The target is a bacterial YcnI-like domain-containing protein. Its site is a face of beta strands with adjoining loops, where a small nonpolar patch lies among mostly acidic and polar side chains.

Target sequence: MIRTFARATLAATTLFALAAPAFAHATLEVQEAAIGSGFKAVLRVPHGCGTEATHTVRIQIPEGFFSVKPMPKAGWDLETVTGPYQNTYLNHGTEVAEGVKEIVWSNGNLPNEWYDEFVFRGTFADTLEPGKFYFPAIQECANGEEAWIDTDETGDMPAPSLTLVPAASGAGH

Starting minibinder, 70 residues long: QALTREERRLNTYRSFFETARQLGDFKRLEILYKHIMAQFGDSDNPEFREKAREVREAFEAARAEHERRQ

Folding the sequences together gives this model.
């Protein structure tokens, strides 16, 4: 009669989910703006694609941010895509029905080890609702990309964003 | 209506695809096309398949134009 004393020990492996550091993402420098305000957006780019340099940065301009002007950048080509907006906006009483829908800085060389910023300005329409406002962005490298295009806070690759807050109290400004 | 993350991602990629097309940036257009087809081309969701089909048709037209200019 052979007695087996095999003890099966169930090892409970506790997995700790390590949150990716928020500073690894492409983000805006200023992350709050008043509805109806002019705003200078500064996209912070803290690294490339893996170890590769960034050669192109694309920023999509969502409906409601209008009269957009990108800042030229030394060593980069700059292009915009323009077209009609879905709505007509007012800028100091003047109707604005078209403008920049995407900005492209290209043919640059931002090494993975270096930091840089990509700057543009525009106006938030006074018809926008409070809450998150996203600027989808793509970094392109020689053999890959970083697509910061998730327009929610739980995505793995969240788009650069800010919180829109109401203008000062009082209606009809 | 509330869109899923997948719907928002597809719509965002399609917007970048359209701008690459307007710029005549064929290298970027091809990259975006491949990403859209890989994620949505064979989706069980018929709306995603239709949106992916529209991108494929636009890409094939752009490819033909690009090849004529070579």
């Amino acid at each position: 009669m052979i007695r087996t004393f095999a003890r099966a020990t169930l090892a409970a492996t506790t997995l700790f989910a390590l949150a990716a550091p928020a500073f690894a993402h492409a983000t805006l420098e200023v992350q709050e703006a008043a509805i109806g305000s002019g705003f200078k957006a500064v996209l912070r780019v803290p690294h490339g694609c893996g170890t590769e340099a960034t050669h192109t940065v694309r920023i999509q301009i969502p409906e409601g941010f209008f009269s957009v002007k990108p800042m030229p950048k030394a060593g980069w080509d700059l292009e915009t895509v323009t077209g009609p907006y879905q709505n007509t906006y007012l800028n100091h009483g003047t109707e604005v029905a078209e403008g920049v829908k995407e900005i492209v800085w290209s043919n640059g060389n931002l090494p993975n080890e270096w930091y840089d910023e990509f700057v543009f300005r525009g106006t938030f329409a006074d018809t926008l609702e409070p809450g998150k406002f996203y600027f989808p962005a793509i970094q392109e490298c020689a053999n890959g990309e970083e697509a910061w295009i998730d327009t929610d806070e739980t995505g793995d690759m969240p788009a650069p964003s800010l919180t829109l807050v109401p203008a000062a109290s009082g209606a009809g400004h | 209506q509330a869109l899923t993350r997948e719907e928002r991602r597809l719509n965002t990629y399609r917007s970048f695809f359209e701008t690459a097309r307007q710029l005549g940036d064929f290298k970027r257009l091809e990259i975006l096309y491949k990403h859209i087809m890989a994620q949505f081309g064979d989706s069980d969701n018929p709306e995603f398949r239709e949106k992916a089909r529209e991108v494929r048709e636009a890409f094939e037209a752009a490819r033909a134009e690009h090849e004529r200019r070579q």

Nothing here is measured in a lab: structures and outcomes alike are computed predictions.

The binder's first helix sets Phe16 against target Pro136, Ile138 and their polar neighbours, while its Arg5, Arg8 and Arg9 reach the target loop carrying Asp150 and Asp152. The second helix faces target Arg58, Glu140 and Glu145. Below, every residue numbered 35 or lower is the binder's, and the rest are the target's. Each round mutates the working design, meaning the best so far.

Round 1 tries p.Phe16His + p.Gln22Glu, and the predicted effect on binding is strongly unfavorable. Phe16 had nestled among target Arg58, Gln60, Glu102, Pro136 and Ile138, with Gln22 against Val81. The variant cannot be placed reliably on the target, and either mutation could be responsible.

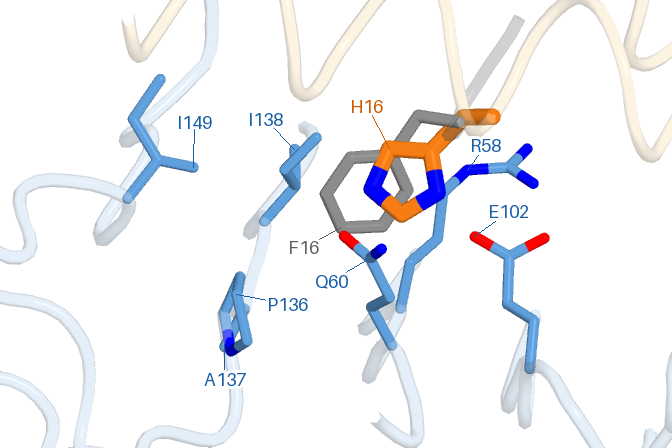
The p.Phe16His mutation near target Gln60, Pro136 and Ile138, with the old side chain gray, the new one orange and target residues blue. The close-ups each come from a single predicted structure, whose polar contacts are dashed; the discussion ignores those that don't recur across predictions.

In round 2, after p.Arg9His, the binder shows a large loss in predicted affinity. Arg9 had formed a salt bridge with target Asp150, and no dependable complex emerges now. Histidine, shorter and mostly neutral, may suit this acidic loop poorly.

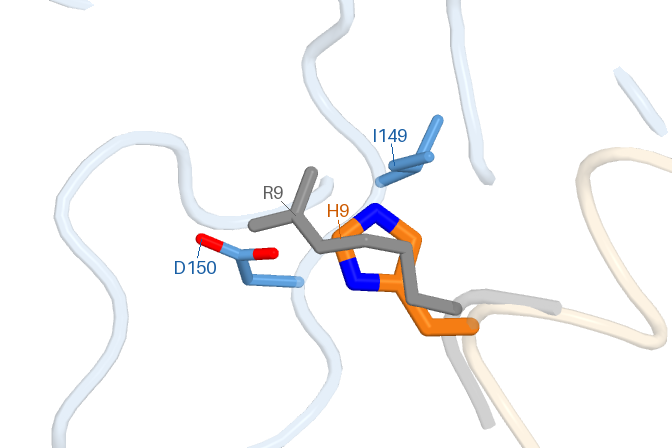
The p.Arg9His mutation beside target Ile149 and Asp150.

If we introduce p.Phe16Tyr in round 3, we see much looser modelled binding. Adding just a hydroxyl leaves the binder's placement uncertain, suggesting that the patch around target Pro136 and Ile138 lacks either room or a hydrogen-bond partner for it.

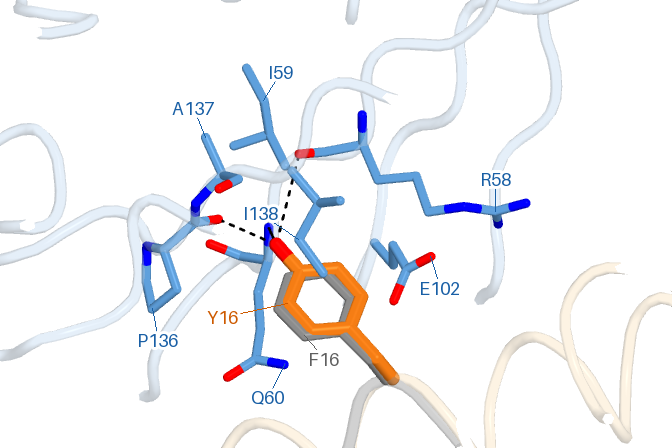
The p.Phe16Tyr mutation among target Arg58, Gln60, Pro136 and Ile138.

With p.Phe16Met + p.Arg28Asn in round 4, the binder is expected to bind far less avidly. It gives up both the aromatic ring and the second-helix arginine that paired with target Glu140 and Glu145. No trustworthy structure results, and the two effects cannot be separated.

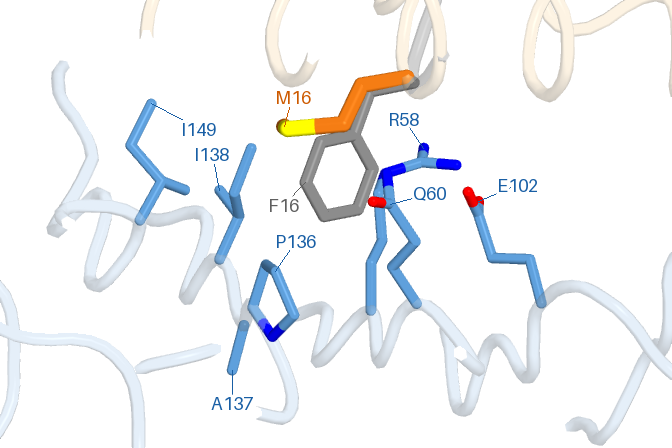
The p.Phe16Met mutation, overlaid on the earlier pose, near target Pro136 and Ile138.

With p.Arg5Lys + p.Arg8Asn in place for round 5, the binder roughly matches the working design in predicted affinity. Lys5 keeps the salt bridge to target Asp152 but loses the hydrogen bonds to Thr154. Asn8 keeps the hydrogen bond to Thr151 but loses its own bridge to Asp152, while the backbone of binder Thr12 gains a bond to Gln60. The lost contacts seem dispensable, but the starting design stays.

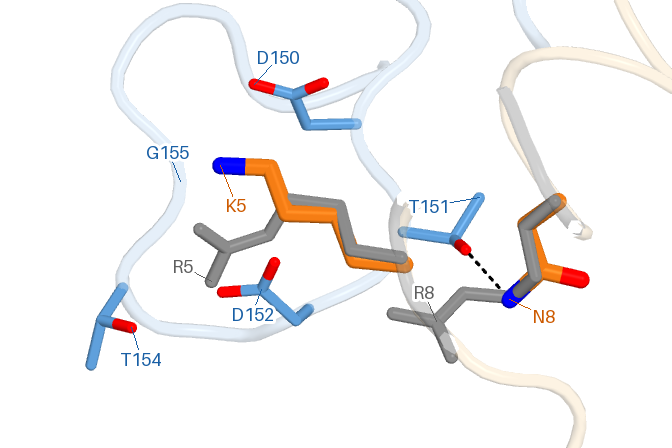
The p.Arg5Lys + p.Arg8Asn mutations beside target Thr151, Asp152 and Thr154.

Round 6 brings p.Ser15Glu + p.Phe16Leu, whose computed effect is strongly unfavorable. Ser15 had hydrogen-bonded to target Gln60, and the variant finds no convincing position. Glutamate may crowd that spot, or leucine may be a poor substitute for a flat ring.

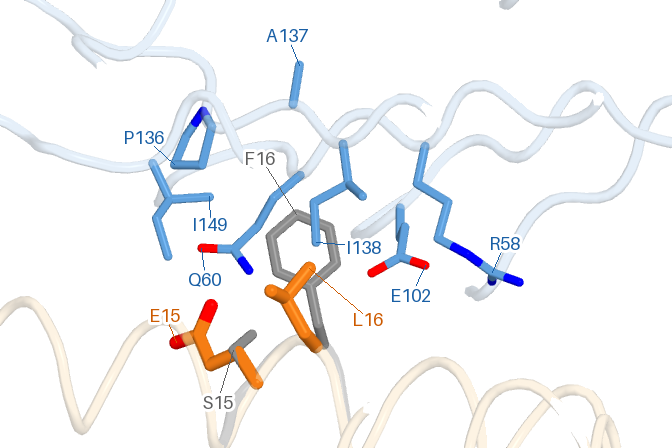
The p.Ser15Glu + p.Phe16Leu mutations, overlaid on the earlier pose, near target Gln60, Glu102 and Pro136.

After p.Thr12Ser + p.Arg28Tyr in round 7, predicted affinity falls. In the first helix, Thr12 had rested on target Pro136 and Ile149, whereas serine, a methyl group smaller, only grazes Thr151. Tyr28 hydrogen-bonds to the backbone of Pro136 but forfeits the bridges to Glu140 and Glu145. Either change could explain the drop.

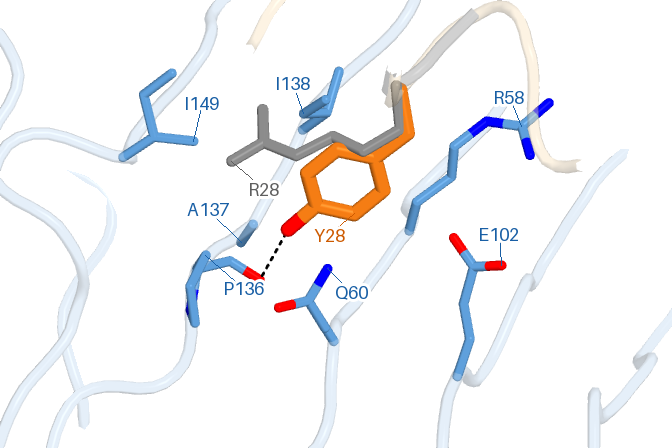
The p.Arg28Tyr mutation near target Arg58, Pro136 and Ile138, with the old binder overlaid on the new pose.

Introducing p.Arg28His in round 8 gives steady modelled binding. Histidine replaces arginine's salt bridges with hydrogen bonds to target Thr56, Arg58 and Glu140. Relief from having a positive charge beside Arg58 may offset the lost attraction. The mutation is not kept.

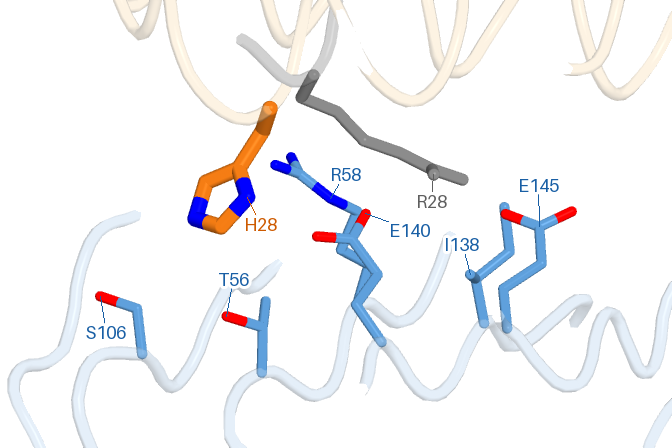
The p.Arg28His mutation beside target Thr56, Arg58 and Glu140.

With p.Thr19Asn in round 9, the binder is predicted to bind more avidly. Like threonine, this first-helix asparagine lies against target Val81 and hydrogen-bonds to Glu102, so the contacts do not explain the gain. Asn19 joins the working design.

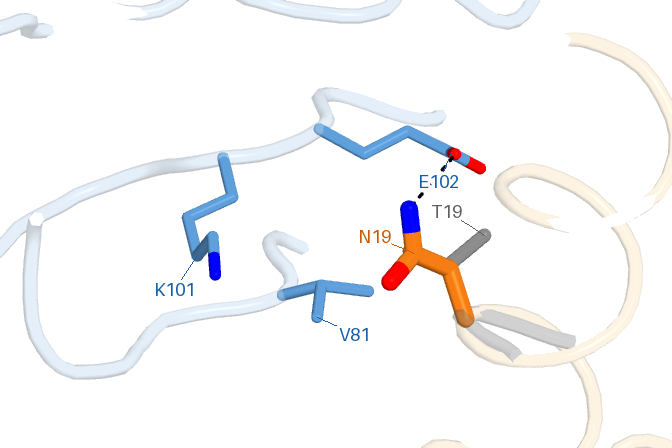
The p.Thr19Asn mutation beside target Val81, Lys101 and Glu102.

Carrying p.Asn19Arg + p.Lys27Ser in round 10, the binder underperforms the working design in the prediction. Arg19 makes a salt bridge with target Glu102 and bonds to the backbone of Lys101, but it also approaches that lysine's positive charge. Position 27, in the second helix, has no stable target contact before or after, so repulsion or bulk at position 19 is the likelier cause.

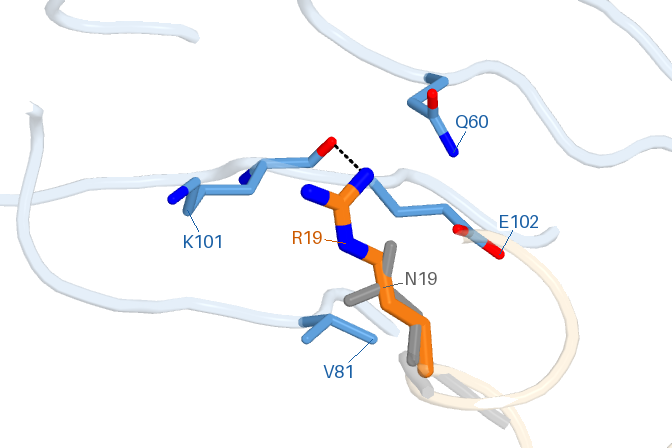
The p.Asn19Arg mutation near target Val81, Lys101 and Glu102.

For p.Thr12Tyr + p.Leu32Glu in round 11, the predicted effect is strongly unfavorable. Tyr12 keeps target Pro136 but trades Ile149 for Thr151. In the second helix, Leu32 had only brushed Arg58 and Ile138, and glutamate now pairs with Arg58 while sitting close to Glu140 and Glu145. That repulsion, the bulky tyrosine, or both may outweigh the new salt bridge.

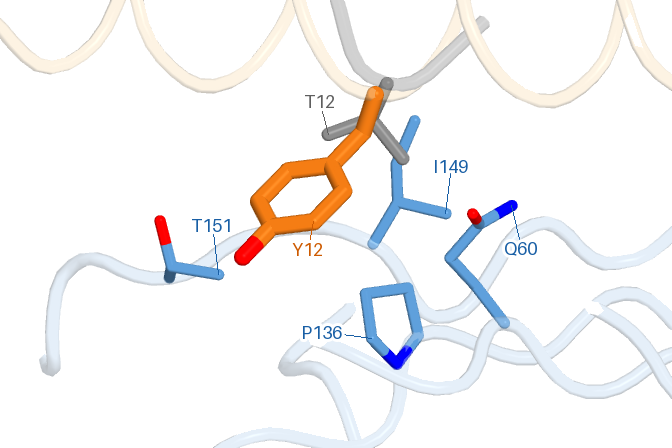
The p.Thr12Tyr mutation near target Pro136, Ile149 and Thr151.

In round 12, after p.Phe16Tyr is made alongside Asn19, the binder shows a large loss in computed affinity. Again no reliable complex forms, so the hydroxyl seems no easier to accommodate in this background.

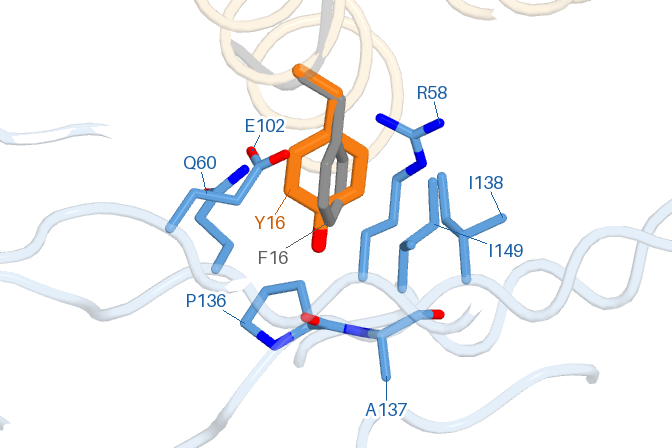
The p.Phe16Tyr mutation, overlaid on the earlier pose, among target Gln60, Pro136 and Ile138.

If we introduce p.Arg8Asn + p.Phe16Met in round 13, we see much looser predicted binding. Arg8 had engaged target Thr151 and Asp152, but the variant's contacts are too uncertain to read. Since Asn8 is tolerated in round 5, suspicion falls on the loss of Phe16.

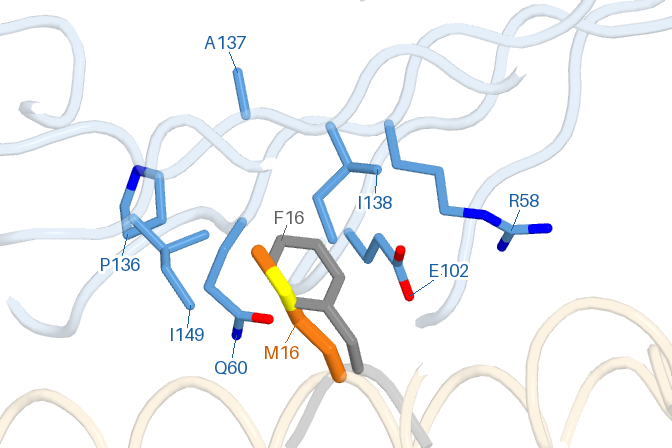
The p.Phe16Met mutation among target Gln60, Pro136 and Ile138.

With p.Phe16Ile in round 14, the binder is expected to bind far less avidly. Isoleucine is nonpolar too, yet it yields no credible placement. The patch at target Pro136 and Ile138 apparently needs the ring's shape as well as its hydrophobicity.

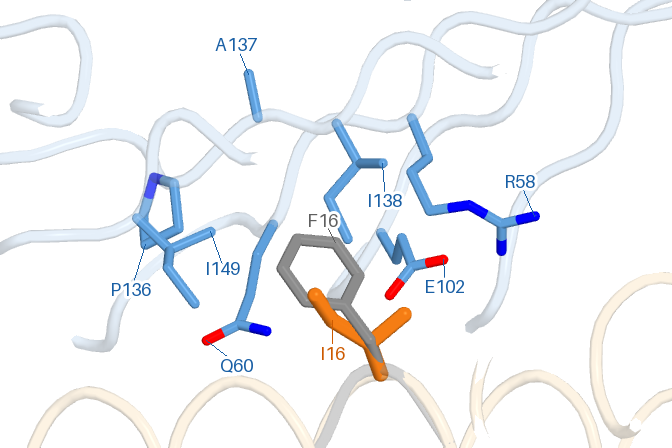
The p.Phe16Ile mutation, overlaid on the earlier pose, near target Pro136 and Ile138.

With p.His35Lys in place for round 15, the binder outperforms the working design in predicted affinity. This second-helix position still lies against target Glu145, but its hydrogen bond becomes a salt bridge. Lysine's dependable positive charge probably suits the carboxylate better, and Lys35 is carried forward.

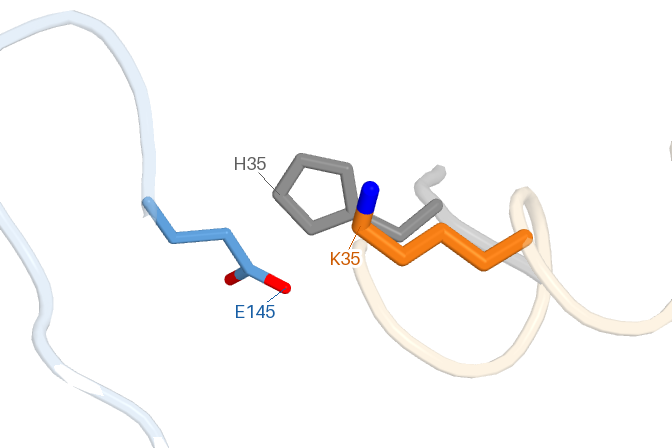
The p.His35Lys mutation beside target Glu145.

Round 16 tries p.Arg5Lys + p.Arg9Lys, and the computed effect is about neutral. Lys5 touches target Asp152 and Lys9 touches Ile149, but neither retains its salt bridge. Losing the Asp150 bridge therefore seems insufficient to explain round 2, and length or overall charge at position 9 may matter more. The working design is unchanged.

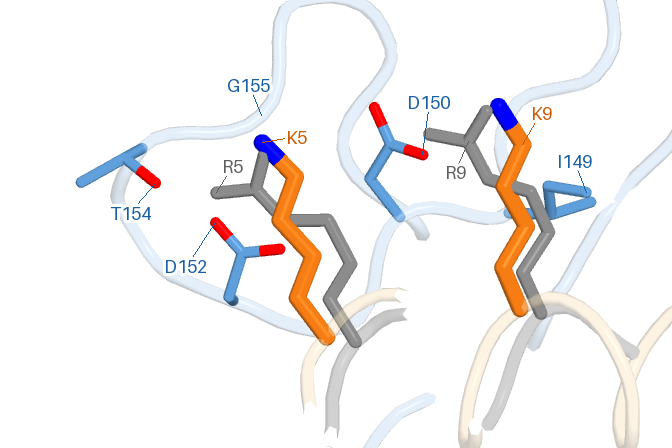
The p.Arg5Lys + p.Arg9Lys mutations near target Ile149, Asp150 and Asp152.

After p.Arg5Leu + p.Arg28Phe in round 17, the binder gains predicted affinity. Leu5 exchanges polar bonds to target Asp152 and Thr154 for packing against Asp150 and Gly155. Phe28 keeps arginine's contact with Arg58, Ile138 and Glu140, shedding both the salt bridges and the like charge beside Arg58. Elsewhere, binder Ile31 now meets Glu145, and Arg8 loses its hydrogen bond to Thr151. Better packing and less repulsion may explain the gain, though neither mutation is tested alone. Both are kept.

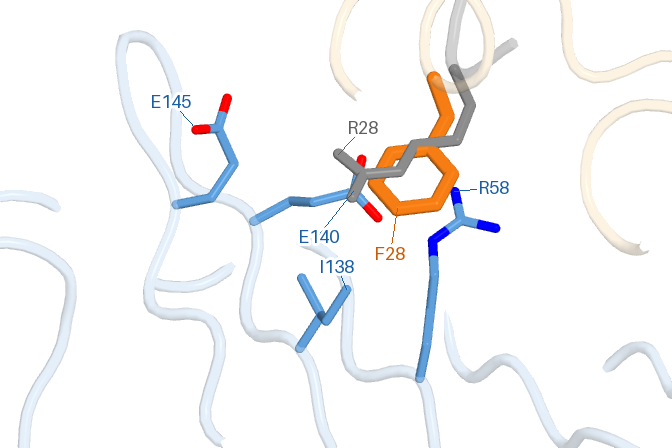
The p.Arg28Phe mutation among target Arg58, Ile138, Glu140 and Glu145.

Introducing p.Leu5Lys + p.Arg8Gln in round 18 gives looser modelled binding. Leu5 had rested on target Asp150 and Gly155, and Arg8 on Thr151. Neither replacement holds a lasting contact, and the binder sits differently, suggesting that this end of the helix helps set its orientation.

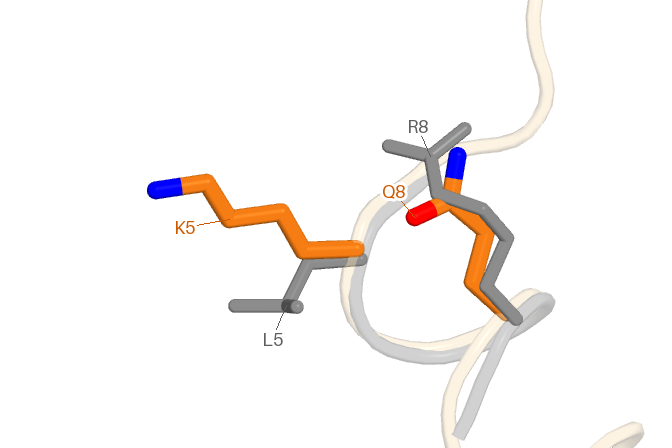
The p.Leu5Lys + p.Arg8Gln mutations, with the old binder overlaid on the new pose.

The best design overall comes from round 17 and carries p.Arg5Leu + p.Thr19Asn + p.Arg28Phe + p.His35Lys. It is predicted to bind far better than the start, through a confidently modelled interface.

Final sequence: QALTLEERRLNTYRSFFENARQLGDFKFLEILYKKIMAQFGDSDNPEFREKAREVREAFEAARAEHERRQ

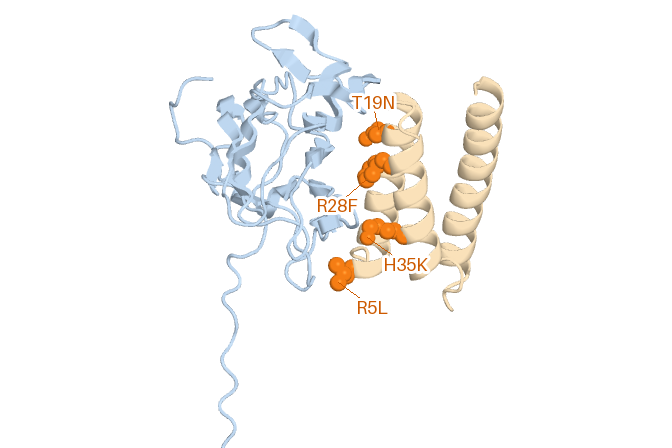
The whole final complex, with the target pale blue, the binder pale orange and side chains that differ from the start as orange spheres.

Above all, the predictions favor phenylalanine at binder position 16, against target Pro136 and Ile138. Around it, the favored design has Thr12 and Tyr13 on Ile149, Ser15 bonded to Gln60, asparagine at 19 by Val81 and Glu102, and Asp25 paired with Arg58. Long, positive side chains suit position 9 near Asp150 and position 35 near Glu145. Leucine at 5 and phenylalanine at 28 are favored as a pair, even at the cost of salt bridges.

The predictions argue against replacing Phe16, even with tyrosine or isoleucine, and against histidine at 9. More tentatively, since these changes come in pairs, they discourage resizing Thr12, giving up contact at both 5 and 8, and adding a charge at 19 or 32 that gains a salt bridge but lands beside a like charge on the target.